# Designing a minibinder for ribosomal-protein-alanine N-acetyltransferase

This site on ribosomal-protein-alanine N-acetyltransferase from Lachnospiraceae mixes hydrophobic side chains, which prefer burial, with charged groups, which resist losing their water. A binder must accommodate both.

Target sequence: MIIREMAFDDISQVAEIERENSLTPWDENGLLTYLLRNDTLFLVASDPFEGGETADEEDYVEPHIYGYIGLLMVPWEADITNITVRKEERNRGIGMRLLTEMIRRCPEHGVSVIHLEVRESGAPARHLYEKTGFKVDGIRKGYYTMPTEDAVLMTLRLPGAPEY

Starting minibinder: SRPDFKYLKKLPPVVKDGKTYLRFAYFRRFGGKVKARVMALVIDEDGNSVVEEIPQTDEELEAIAREFEEELRRAEQ

All structures and outcomes here are computed, not measured, with effects on binding judged from modelled interfaces. Substitutions always refer to the binder.

## Trial 1

Problem: What does Y7H, in strand 1, do to the starting design?

Solution: It ranks worse and is dropped. Binder Tyr7 only grazes target Glu5 and Ala7. Histidine packs against Ala7, but neighboring binder Lys6 loses its salt bridge to target Asp10 and its contact with Phe49. These losses may outweigh moving away from the target's like-charged Arg4.

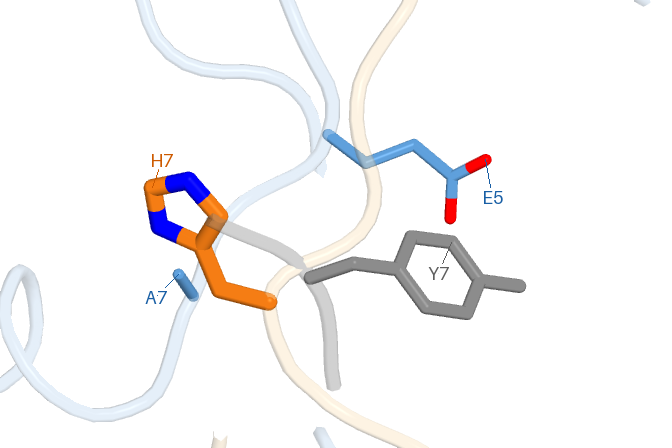
Y7H beside target Glu5 and Ala7, with the old side chain gray, the new one orange and target residues blue. In every panel, a dashed line is a polar contact in that particular model; the text goes by what most predictions agree on, which may be fewer bonds.

## Trial 2

Problem: How does F5L+L41F, in a loop and strand 4, fare?

Solution: The pair is computed to be strongly unfavorable. Binder Phe5 originally rests on target Phe49, and Leu41 on the target's helical Asn29, Leu32 and Thr33. The variant cannot be placed reliably. A ring at position 41 might crowd that helix, but neither substitution is isolated.

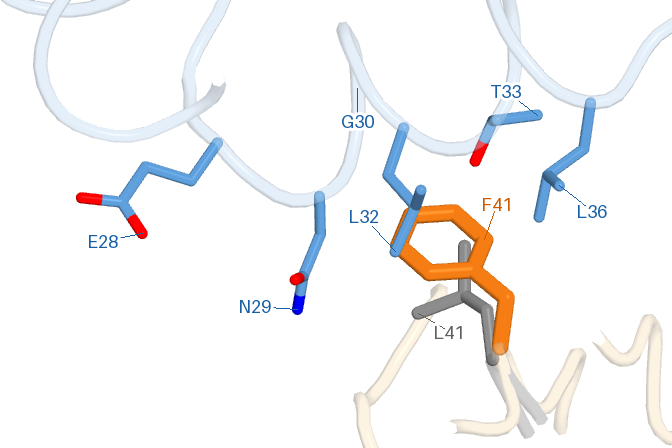
L41F overlaid on the earlier pose, near target Asn29, Leu32, Thr33 and Leu36.

## Trial 3

Problem: What follows from Y7K+G31N, in strand 1 and a loop?

Solution: This is predicted to be harmful. Binder Tyr7's light contacts disappear, as do Gly31's with the target stretch from Gly52 to Ala55. Binder Lys6 again leaves target Phe49, suggesting that tyrosine helps position its neighbor, although G31N may contribute.

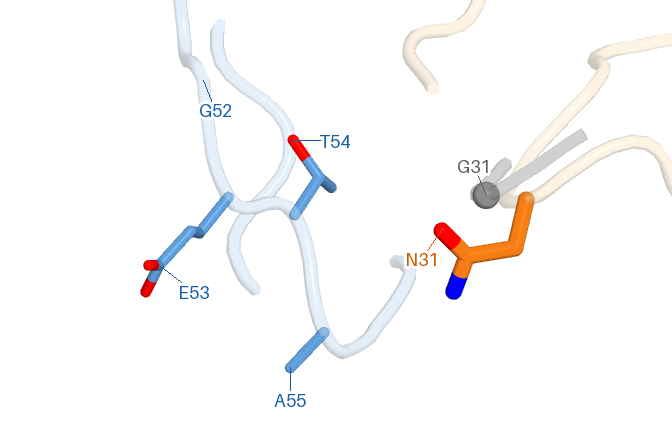
G31N beside target Gly52, Glu53, Thr54 and Ala55.

## Trial 4

Problem: Where does G32R+K35Y, in a loop and strand 4, rank?

Solution: It ranks worse. Binder Arg32, like glycine, merely brushes target Glu53 and forms no salt bridge. Binder Tyr35 packs against target Glu57, which lysine only skims. Removing a positive charge near this acidic stretch may matter, but the contacts leave the cause open.

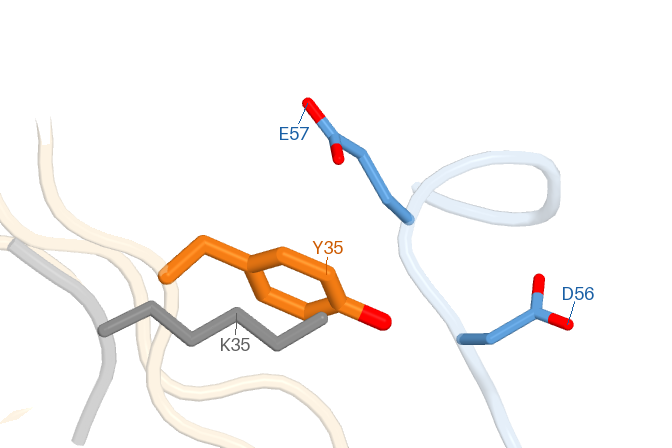
K35Y beside target Asp56 and Glu57.

## Trial 5

Problem: What does adding a hydroxyl through F24Y, in strand 3, do?

Solution: It is predicted to be very harmful. Binder Phe24 sits against target Phe8, Leu32 and Leu36, whereas tyrosine yields no dependable complex. This hydrophobic patch probably offers the hydroxyl neither room nor a hydrogen-bond partner.

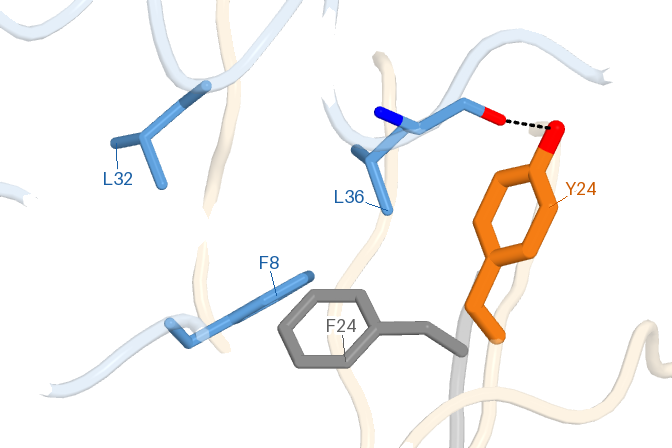
F24Y beside target Phe8, Leu32 and Leu36.

## Trial 6

Problem: How does K35Y+I43W, both in strand 4, compare?

Solution: The combination is computed to be unfavorable. Binder Tyr35 makes no lasting contact here, and Trp43, despite its bulk, only grazes target Thr33, as isoleucine does. Binder Lys10 loses its hydrogen bond to the target's Thr40 backbone, a possible indirect cost.

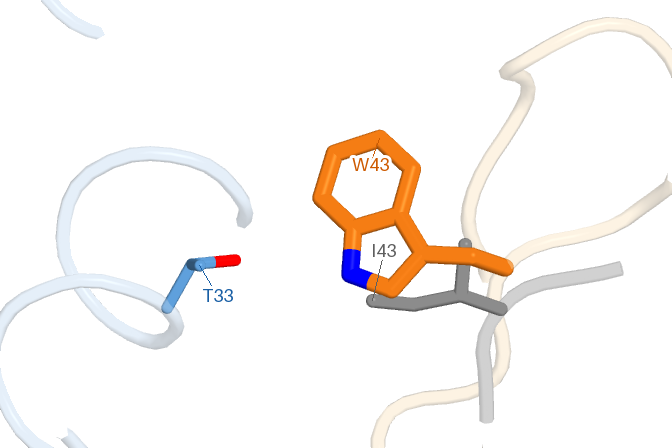
I43W beside target Thr33.

## Trial 7

Problem: What is the effect of M39K, in strand 4?

Solution: The design ranks worse. Both side chains lie against target Phe8, but lysine brings a charge that likely suits this hydrophobic patch poorly. Binder Arg37 gains a salt bridge to target Glu57. However, binder Lys6 loses those to target Asp10 and Glu62, and binder Lys10 releases the target's Leu35 backbone.

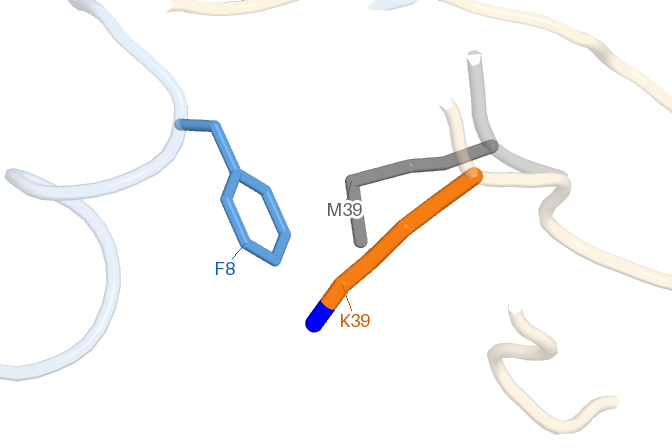
M39K beside target Phe8.

## Trial 8

Problem: How does the loop substitution D4L fare?

Solution: It is predicted to be harmful. Binder Asp4 skims target Phe49 through Gly52, while leucine finds no consistent partner. Binder Arg29 gains contact with target Glu53, but binder Met39 comes away from target Phe8, plausibly a poor exchange.

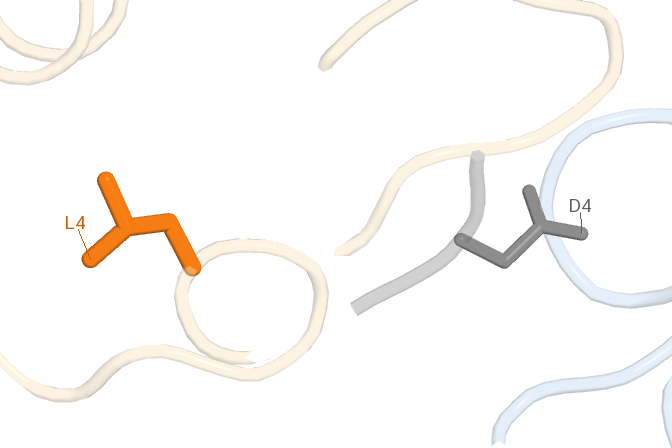
D4L with the old binder overlaid on the new pose and no target residue near enough to draw.

## Trial 9

Problem: What happens with S49T, in strand 5?

Solution: It is predicted to be harmless, ranking about the same, so the starting design stays. Binder Ser49 hydrogen-bonds to target Asn29 through backbone and side chain. Threonine keeps the side-chain bond and adds packing, which may offset the lost backbone bond.

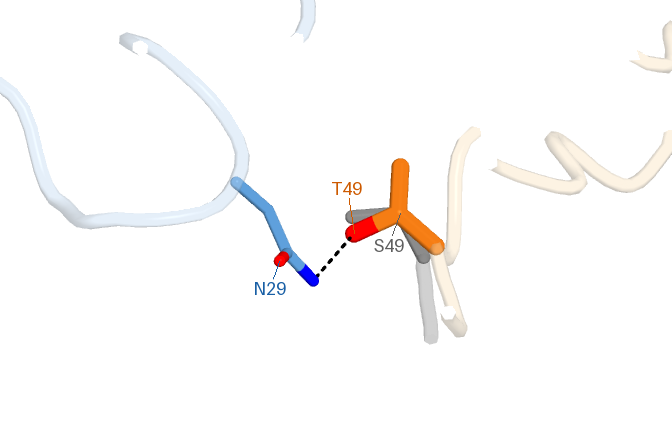
S49T beside target Asn29.

## Trial 10

Problem: Where does L8M+V51W, in strands 1 and 5, rank?

Solution: It ranks far worse. Binder Leu8 and Val51 both meet target Phe8, with Leu8 also reaching target Leu36. The variant has no trustworthy placement. Longer or bulkier side chains may not fit around Phe8, though either substitution could be responsible.

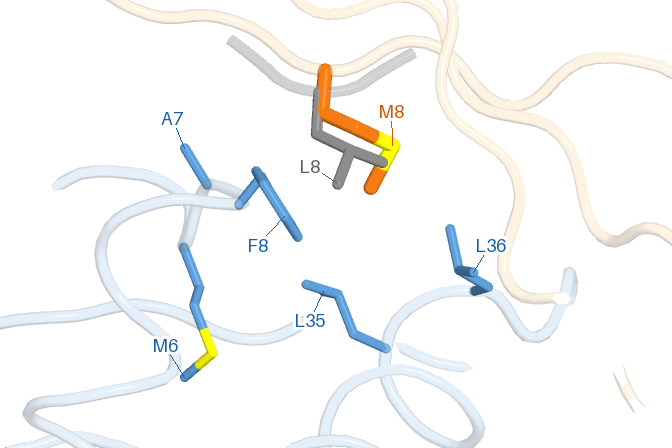
L8M overlaid on the earlier pose, near target Ala7, Phe8 and Leu36.

## Trial 11

Problem: What does F5V+S49W, in a loop and strand 5, do?

Solution: The result is computed to be highly unfavorable, and no reliable complex emerges. Valine may be too short to replace binder Phe5 against target Phe49, or tryptophan may disrupt binder Ser49's hydrogen bonding to target Asn29.

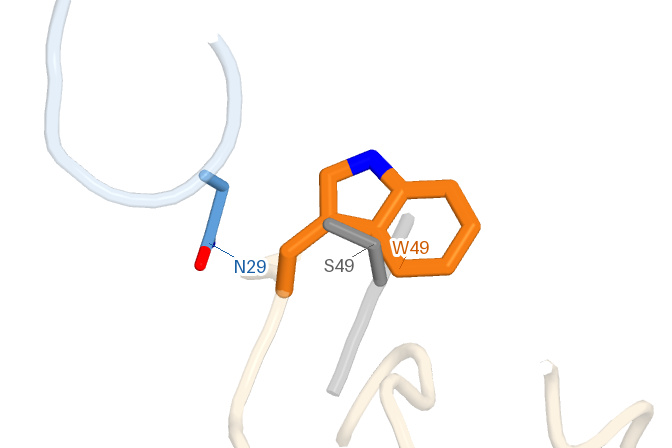
S49W beside target Asn29.

## Trial 12

Problem: How does K6P+V50A, in a loop and strand 5, compare?

Solution: It ranks far better and becomes the best design so far. Binder Lys6 forms salt bridges with target Asp10 and Glu62 but lies near positive Arg4. Proline gives up those bridges and nestles against target Arg4 and Ala7, which also gain packing from binder Asp4 and Leu8, respectively. Binder position 50 only brushes target Asn29, before and after. Less repulsion and a stiffer loop are plausible reasons, but the substitutions are not tested separately.

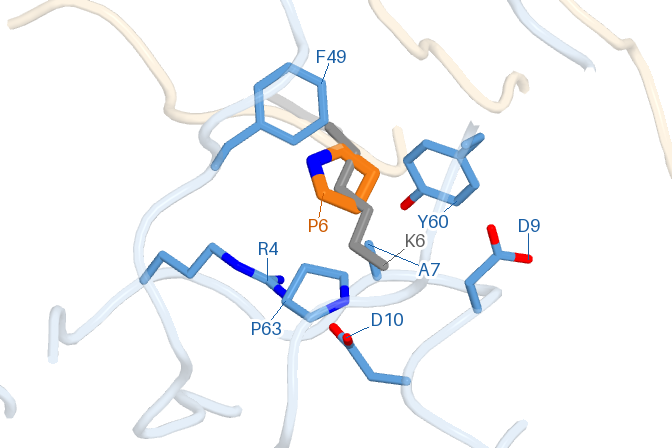
K6P among target Arg4, Ala7, Asp9, Asp10 and Phe49.

## Trial 13

Problem: What does Y26E, in strand 3, do to the K6P+V50A design?

Solution: It is predicted to be helpful and is carried forward. Binder Tyr26 contacts target Phe8 and Asp9, hydrogen-bonding to Asp9's side chain and backbone. Glutamate extends the packing to target Ala7 and bonds to the backbone of both Phe8 and Asp9. Backbone NH groups at the start of a helix suit a carboxylate, which may outweigh repulsion from Asp9. Binder Pro6 also gains contact with Asp9, and binder Gly31 forms a backbone-to-backbone hydrogen bond with target Thr54.

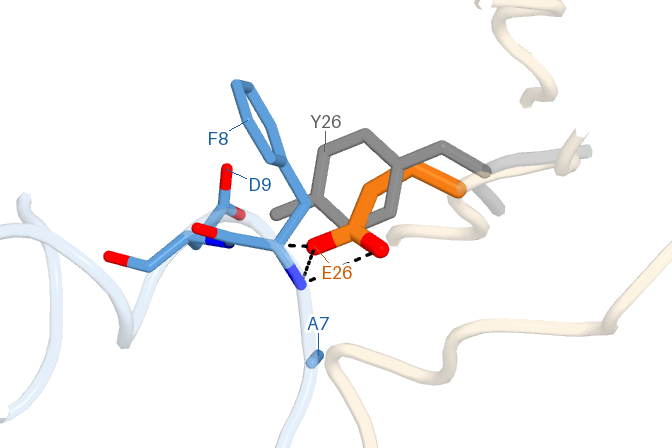
Y26E beside target Ala7, Phe8 and Asp9.

## Trial 14

Problem: What follows from E26Q at the same position?

Solution: The change is computed to be roughly neutral, so binder Glu26 stays. Glutamine keeps the packing and backbone bond with target Phe8, loses Ala7, and bonds to Asp9's side chain instead of its backbone. Relief from repulsion may balance the lost contacts, so a negative charge seems optional.

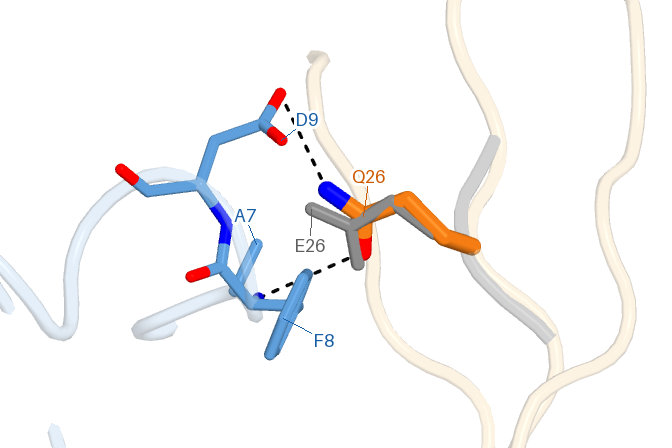
E26Q beside target Ala7, Phe8 and Asp9.

## Trial 15

Problem: How does L8I+F30I, in strands 1 and 3, fare?

Solution: The pair is predicted to be severely harmful and is dropped. Binder Leu8 covers target Ala7, Phe8 and Leu36, while binder Phe30 lies across target Asp56, Glu57 and Tyr60. The variant's placement is uncertain. Branching nearer the backbone at position 8 or losing the flat ring at 30 could each spoil the fit.

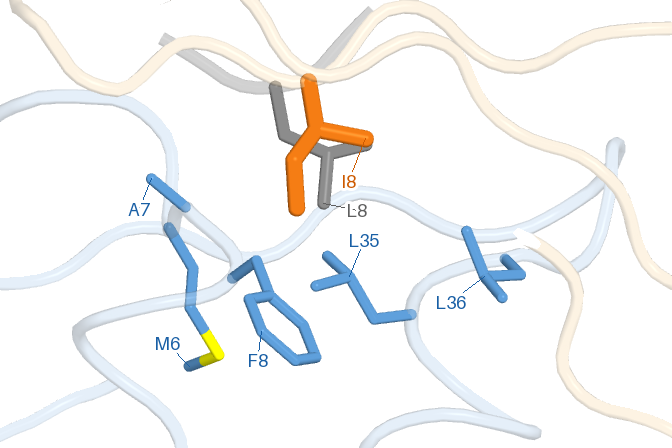
L8I near target Ala7, Phe8 and Leu36.

## The resulting design

The overall best design carries K6P+Y26E+V50A. It ranks far better than the start, and its interface is predicted with confidence.

Final sequence: SRPDFPYLKKLPPVVKDGKTYLRFAEFRRFGGKVKARVMALVIDEDGNSAVEEIPQTDEELEAIAREFEEELRRAEQ

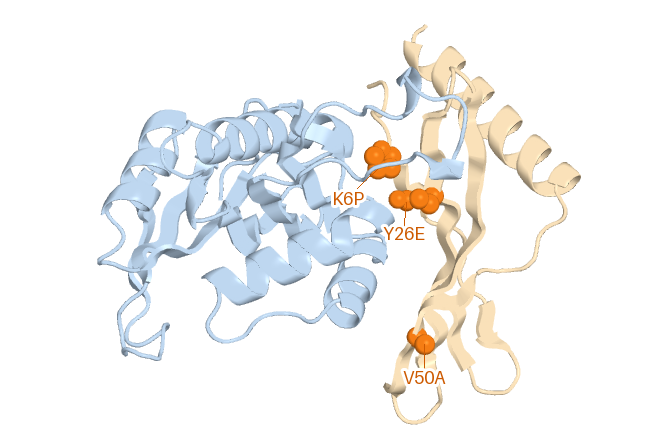
The final complex, with the target pale blue, the binder pale orange and the K6P+Y26E+V50A side chains as orange spheres.

## What this target wants

The predictions favor a hydrophobic center, with binder Leu8, Phe24, Met39, Leu41 and Val51 covering the patch around target Phe8, Leu32 and Leu36. Binder Phe5 and Phe30 add aromatic contacts with target Phe49 and Tyr60, respectively.

Around that center, they favor glutamate or glutamine at position 26 for the target's Phe8 backbone, serine or threonine at 49 for target Asn29, and proline at 6, tested only with alanine at 50. Binder Lys10 bonds to target backbone and Arg28 pairs with target Asp9 and Glu57, though neither is varied.

The predictions argue against a hydroxyl on the ring at 24, lysine at 39, leucine at 4 and the tested replacements of binder Tyr7. Paired substitutions also caution, less conclusively, against extra bulk at 41, 49 or 51, reshaping binder Leu8, and removing the rings at 5 and 30.